Q: The target is a bacterial GNAT family N-acetyltransferase: MATSEFTVRLGDWGSLQQDAQFVRKAVFVEEQGIPAELEWDANDVNCLHAVAYSTTGEPVGTGRLLPDGHVGRMAVLASVRGNGVGAEILRKLMAQAKNRGDGIVMLNAQQSAEAFYQKEGFVRVGEIFEEAGIPHIAMQRNLL

The starting minibinder is: SEEEEEEEERLLEIFLRKLEEGTLTEEEKKKLVELIRTFRELAYKVWRYRRRGSSEDLTEEELRRYERVMKIFERYPKFAWLLSDNYHFV

A model of the two together, with the target as the first chain:
């Protein structure tokens, strides 16, 4: 039901690092308690990144696409979750995966996120597994 | 080595408890960061293997280590996302 206006920008780590890290800090560090040194990793420099911006220009969401087609680091500020930001980020990343010739996009998600990805055309791969006692499912979407 | 892996796993649990309690020193935080980066690489390898059965070889020992590390995180589930991209806040 929520309506939100936002724009999504794609880029490499060099162009989006500051804005992606702003969102990751708010979500992973401040909300979830992760030490700040861990909110990025060595894969970031090789990924395609997306950042969503509010109408006032503030970063509100981010995600990344690894060279092998894995989507991860999907984070949206708590105040705007459920408003289509994550979906638009995901769609932009998938469009670029298709443009670069990828046949699939893949991820693992905690089971509580499955419905979000199902709405975006992902399907389960394999059986539910536990990670740290939390049920997860591998999912993928065919791009061809 | 096996002894080094056991020590790292023991330290992981100690550091996660201290992180939860707010008693982690700066030196201990640096060590925790290094451990998490190591375990992230392991987690990515396991995940790719499970999903694709890909050409990346995962050894039985690597899988058992991953399972032991995951058991540690079961006691500290709010920190499990330190390992991987498998947690989504959308």
């Amino acid at each position: 039901m929520a309506t939100s206006e936002f724009t999504v920008r794609l880029g490499d780590w060099g162009s989006l690092q500051q804005d992606a890290q702003f969102v990751r800090k708010a979500v992973f560090v401040e909300e979830q308690g992760i030490p700040a040194e861990l909110e990025w990793d060595a894969n970031d420099v090789n990924c395609l990144h997306a950042v969503a911006y509010s109408t006032t220009g503030e970063p509100v969401g981010t995600g990344r696409l690894l060279p092998d087609g894995h989507v991860g680091r999907m984070a949206v500020l708590a105040s705007v979750r459920g408003n289509g930001v994550g979906a638009e980020i995901l769609r932009k990343l998938m469009a670029q995966a298709k443009n670069r010739g990828d046949g699939i996009v893949m991820l693992n998600a905690q089971q509580s996120a499955e419905a979000f990805y199902q709405k975006e055309g992902f399907v389960r791969v394999g059986e539910i597994f536990e990670e740290a006692g939390i049920p997860h499912i591998a999912m993928q979407r065919n791009l061809l | 080595s096996e002894e080094e892996e056991e020590e790292e796993e023991r330290l992981l649990e100690i550091f996660l408890r201290k992180l939860e309690e707010g008693t982690l020193t700066e030196e201990e935080k640096k060590k925790l960061v290094e451990l998490i980066r190591t375990f992230r690489e392991l987690a990515y390898k396991v995940w790719r293997y499970r999903r694709r059965g890909s050409s990346e070889d995962l050894t039985e020992e690597e899988l058992r280590r991953y399972e032991r590390v995951m058991k540690i995180f079961e006691r500290y589930p709010k920190f499990a996302w330190l390992l991987s991209d498998n947690y989504h806040f959308v």

A: Every structure and binding effect discussed here is computed, not measured.

Q: In the binder's tail, D85 forms salt bridges with target R64 and R73, H88 hydrogen-bonds to target Y117, and F89 rests against target V27 and F28. Is D85S/H88F/F89Y positive, negative or null for affinity?

A: Negative, the prediction says. No reliable placement emerges. Removing the charge and hydrogen-bonding groups may contribute, but the substitutions cannot be separated.

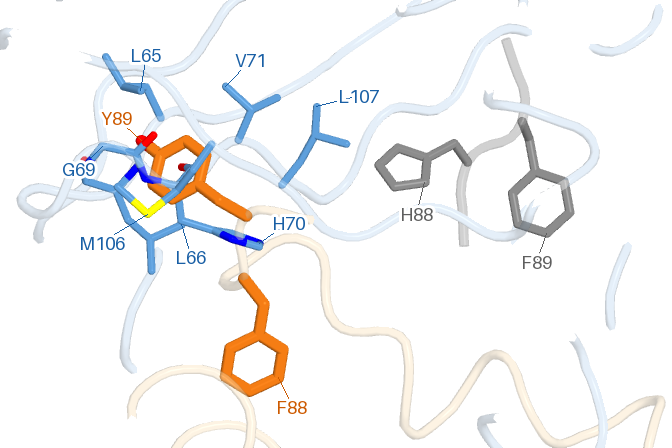
F89Y and H88F, overlaid on the earlier pose near target H70, V71 and M106, with old side chains gray, new ones orange and target residues blue. Each close-up shows one of several predicted models, with close polar atoms joined by dashes; the text goes by what most predictions agree on, which may be fewer bonds.

Q: Binder R40 hydrogen-bonds to the target backbone at L38 and W40, while R52, also in helix 2, has no lasting contact. After R40A/R52V, how well does it bind?

A: About as well as before, by prediction. Neither new residue engages the target. Relieving repulsion from target R73 may offset the lost bonds.

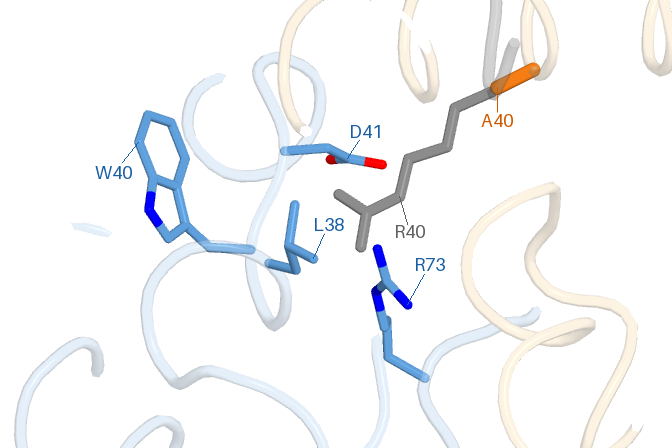
R40A beside target L38, W40, D41 and R73.

Q: On that helix, I36 touches target L38 and R50 grazes target F129 and E130. What is the expected effect of I36Y/R40N/R50N?

A: Essentially none is expected. Binder Y36 still meets target L38, N40 hydrogen-bonds to target D41, and N50 sits free, apparently an even trade. The start remains the working design.

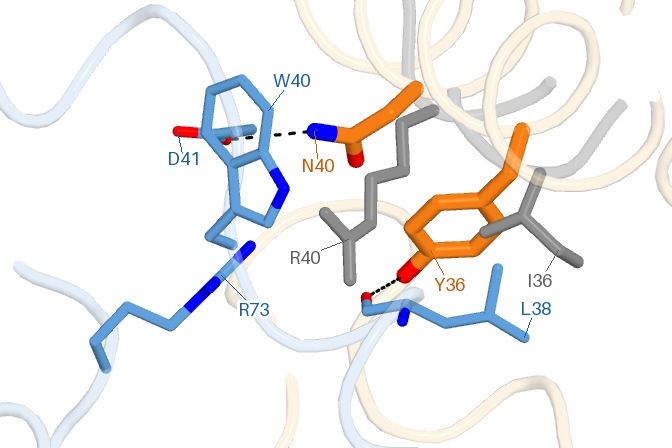
R40N and I36Y beside target L38, W40 and D41.

Q: Binder W47 lies against target H70 and N108, hydrogen-bonding to the latter. Does W47Q bind worse than the working design?

A: No, it is predicted to bind better, and is carried forward. Glutamine only brushes target N108, but binder R51 gains a salt bridge with target D68. Removing the bulky ring may let helix 2 settle more favorably.

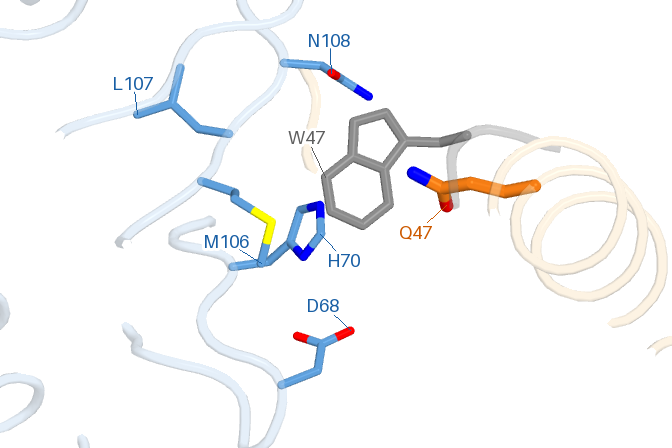
W47Q near target D68, H70 and N108.

Q: Binder E74 contacts target A132 and G133, A80 grazes that alanine, and F89 makes backbone hydrogen bonds with target M74 and V76. How would you rate E74D/A80P/F89L?

A: Negative, as modelled. The binder shifts: its L89 meets target F116 instead, D74 sits near target E130, and P80 skims target E131. Lost tail anchoring and repulsion between acids are plausible causes.

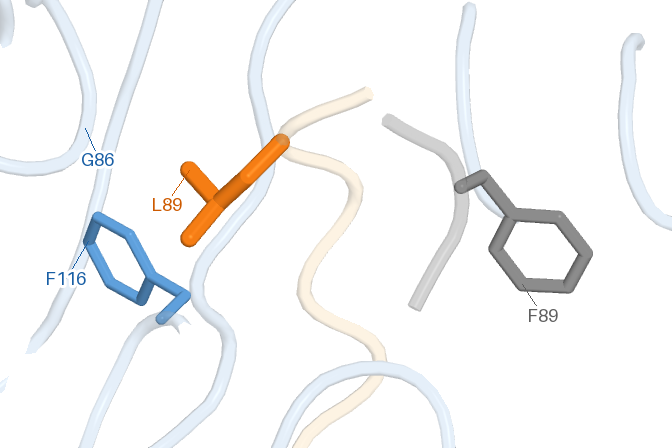
F89L near target G86 and F116, with the old binder overlaid on the new pose.

Q: Binder L19, in helix 1, touches target P35. With the tail's F89 also replaced, how well does L19E/F89V bind?

A: The prediction is about as well as before, so neither is kept. Binder E19 loses contact, but V89 retains the packing on target V27 and F28 and the paired backbone bonds, suggesting a ring is dispensable.

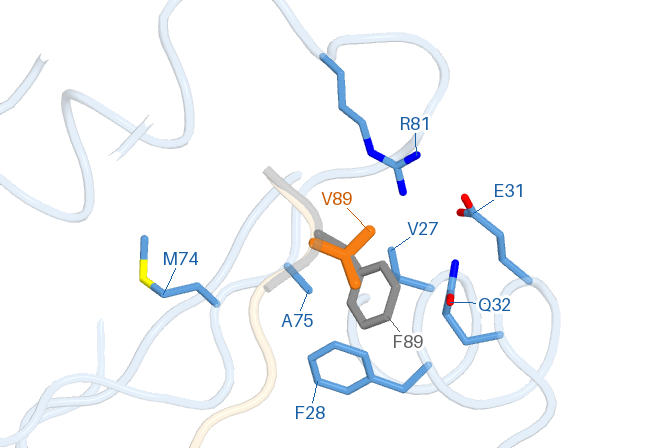
F89V among target V27, F28, Q32 and M74.

Q: Binder Y87 lies against target Q110, I134 and H136 and hydrogen-bonds to the E131 backbone. What should Y87R do?

A: It is expected to diminish binding. Arginine meets target I34 instead, probably because a flexible, charged chain suits the old site less than a flat ring.

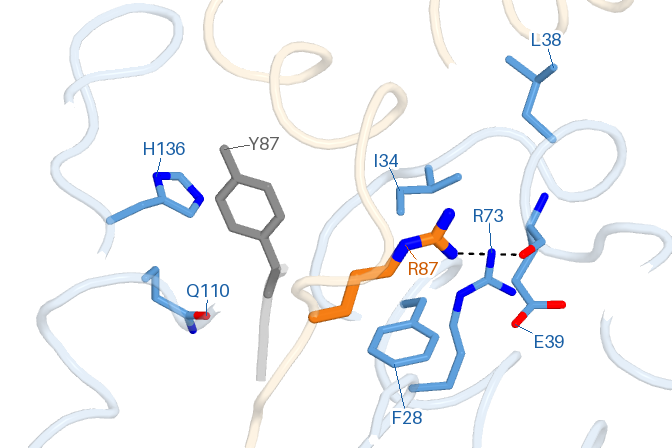
Y87R with target I34, Q110 and H136.

Q: Binder R37 bonds to the backbone of target E37, and H88 to target N108, Q110 and Y117. Is R37N/H88N worse than the working design?

A: No, it is computed to be equivalent, and is not adopted. Binder N37 grazes target L38, while N88 touches target G72 and bonds to the M74 backbone, perhaps compensating for lost contacts, including binder D85's salt bridges.

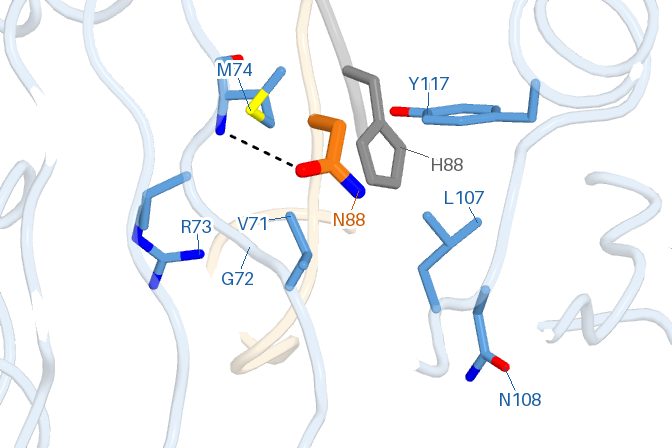
H88N near target G72, M74, N108 and Y117.

Q: Binder N86 touches target N108 and H136 and hydrogen-bonds to target Q110 and E131. Is N86M positive, negative or null?

A: Null, by prediction, leaving the working design unchanged. Methionine keeps the packing without the hydrogen bonds, so its nonpolar surface may make up for them.

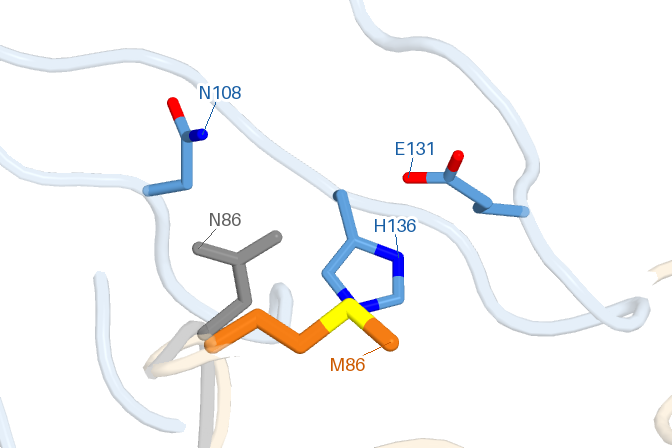
N86M beside target N108, E131 and H136.

Q: Binder M70, in helix 3, brushes target E131 and A132, and F89 sits against target V27 and F28. How well does M70H/F89L bind?

A: Less well, the prediction suggests, with no dependable pose to explain why. Both mutants containing F89L fare worse, though neither isolates it.

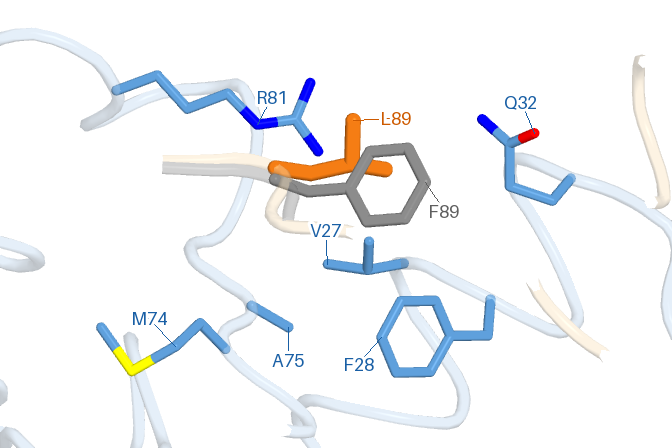
F89L with target V27, F28 and M74.

Q: Binder K30 has no stable contact, while N86 and F89 pair with the target's backbone. What is expected from K30E/N86D/F89Y?

A: Weaker binding is expected, and the placement is uncertain. An aspartate near target E131 could be repelled, but that is conjecture.

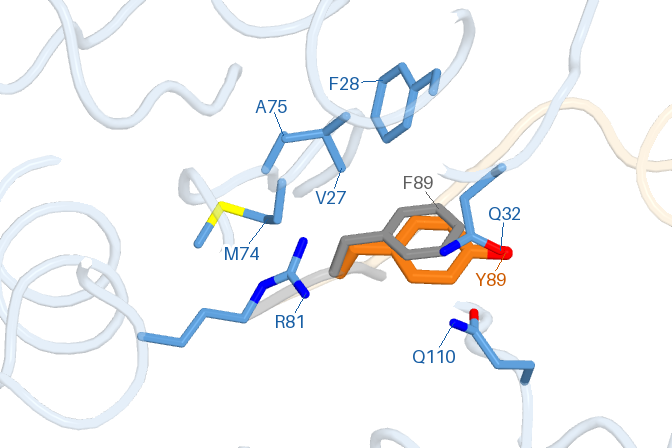
F89Y with target V27, F28 and R81.

Q: Binder R51 engages target D68 and H70, and N86 and F89 hold those same tail contacts. Is R51M/N86S/F89Y worse than the working design?

A: No, it is predicted to be far better, and all three are kept. Binder M51 rests on target M106 and A138, S86 keeps the backbone bond to target Q110, and Y89 packs against target V27, F28 and R81. Methionine plausibly suits that nonpolar strand surface. F89Y also appears in two weaker mutants, so its company seems to matter.

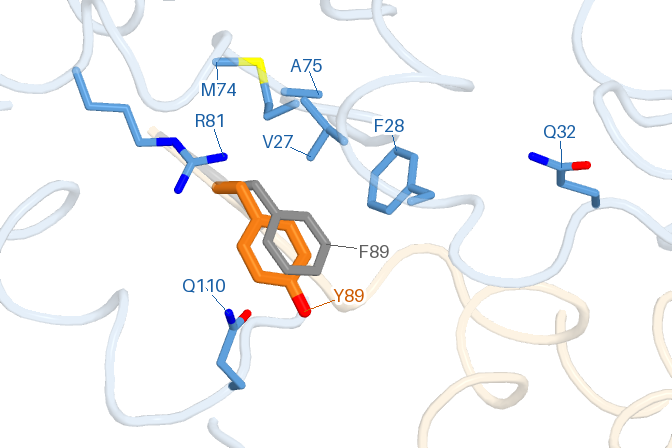
F89Y with target V27, F28, R81 and Q110.

Q: Binder R40 bonds to the target's backbone, K78 pairs with target E31, and Y87 contacts target I134 and H136. How do you rate R40K/K78M/Y87L?

A: Strongly negative, as modelled. The binder repositions, its K40 pairing with target D41, M78 losing contact and L87 moving to target F28 and I34. As with Y87R, vacating the tyrosine's site may hurt.

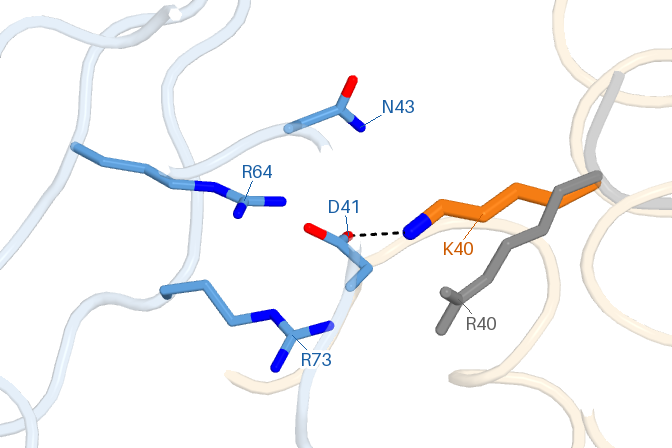
R40K near target D41, R64 and R73, with the old binder overlaid on the new pose.

Q: Binder M70 now lies against target E131 and A132, and R40 retains its bonds. After R40K/M70Q, how good is binding?

A: Predicted to be far poorer. Binder K40 again trades those bonds for target D41, Q70 bonds to the backbone of target A132, and W81 loses hydrogen bonds to target F28 and R73. Lysine is suspect, but is never tested alone, and alanine and asparagine are tolerated in earlier mutants.

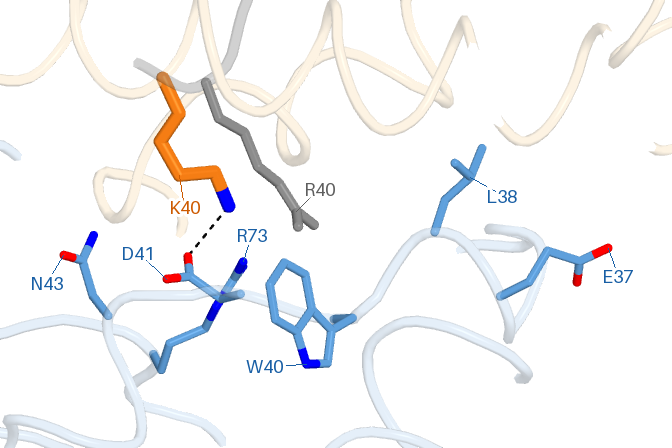
R40K beside target L38, W40, D41 and R73.

Q: Binder R52 still lacks a partner, and E74 touches target A132 and G133, near E130. What effect should R52F/E74K have?

A: It is expected to enhance binding, and both join the working design. Binder F52 reaches target M106, while K74 preserves the packing. Added nonpolar contact and relief of repulsion from target E130 could each help.

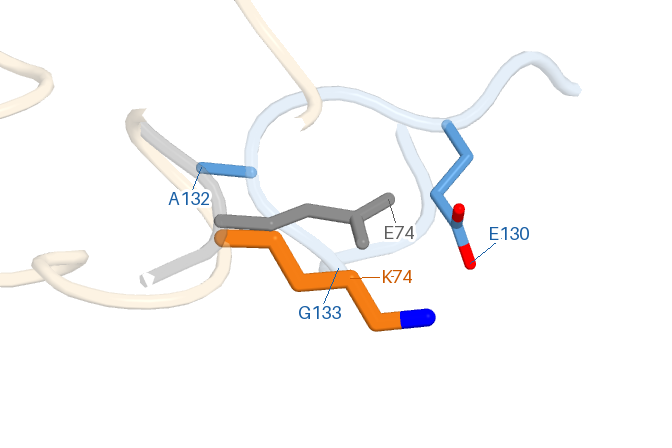
E74K beside target E130, A132 and G133.

Q: Binder Q47 makes a backbone bond to target N108, F79 touches target E31 and I34, and V90 meets target M74, G86 and F116. Is Q47F/F79Y/V90L worse than the working design?

A: Yes, far worse in the prediction. Binder F47 spreads over target H70 and M106 through N108, L90 reaches target Y117, and Y79 only skims target I34. The larger side chains may disturb the overall seating.

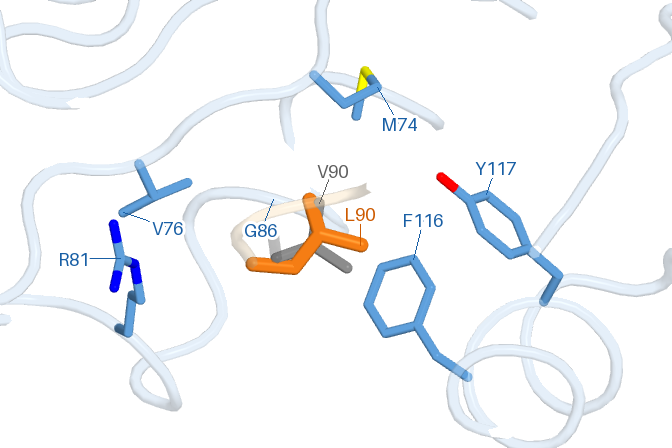
V90L among target M74, G86, F116 and Y117.

Q: Binder K29, in helix 2, rests on target P35. Is K29R positive, negative or null?

A: Strongly negative, by computation. Arginine forms a salt bridge with target E37, but binder L19 and V33 lose contacts along the target's G33 to P35 loop. The new pairing may draw the helices away from it.

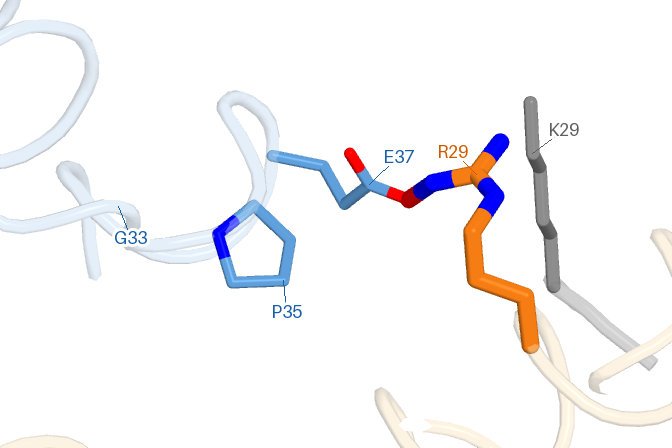
K29R near target G33, P35 and E37.

Q: Binder F73, in helix 3, just reaches target A132. After F73I, how well does it bind?

A: Far less well, as predicted. Isoleucine packs against that alanine, yet contacts with target G33, I34 and P35 disappear. Its branched shape may alter how the binder's helices fit together.

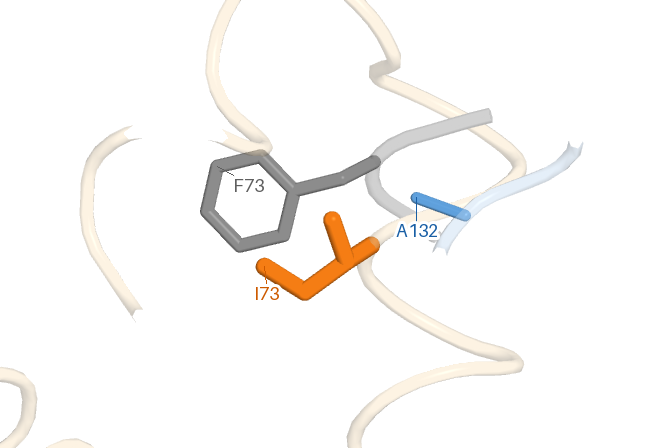
F73I beside target A132.

Q: Which design comes out best overall?

A: The one carrying W47Q/R51M/R52F/E74K/N86S/F89Y, with a confidently modelled interface and far better predicted binding than the start: SEEEEEEEERLLEIFLRKLEEGTLTEEEKKKLVELIRTFRELAYKVQRYRMFGSSEDLTEEELRRYERVMKIFKRYPKFAWLLSDSYHYV

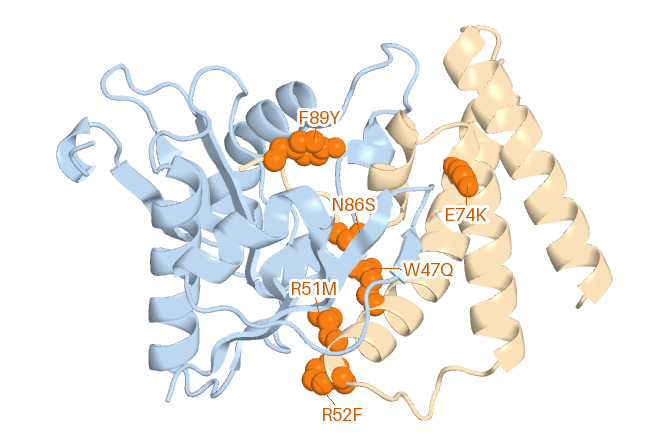
The final complex, with the target pale blue, the binder pale orange and substituted side chains as orange spheres.

Q: What does this target want from a binder?

A: The predictions favor a tail that pairs with the target backbone at M74, V76 and Q110. In the best design, binder D85 faces target R64 and R73, followed by small S86, aromatic Y87, polar H88, Y89 and compact V90. Methionine at binder position 86, asparagine at 88 and valine at 89 appear tolerable.

On the helices, they favor glutamine over a large ring at 47, nonpolar residues at 51 and 52 against target M106, and lysine over an acid at 74, though only the first is tested alone. Binder L19, K29, V33 and W81 cover the target loop around I34, while R40, M70 and K78 are worth retaining.

They disfavor K29R, F73I and Y87R, and, less certainly, R40K and F89L. A new salt bridge or extra local packing can accompany weaker predicted binding when contacts elsewhere are lost.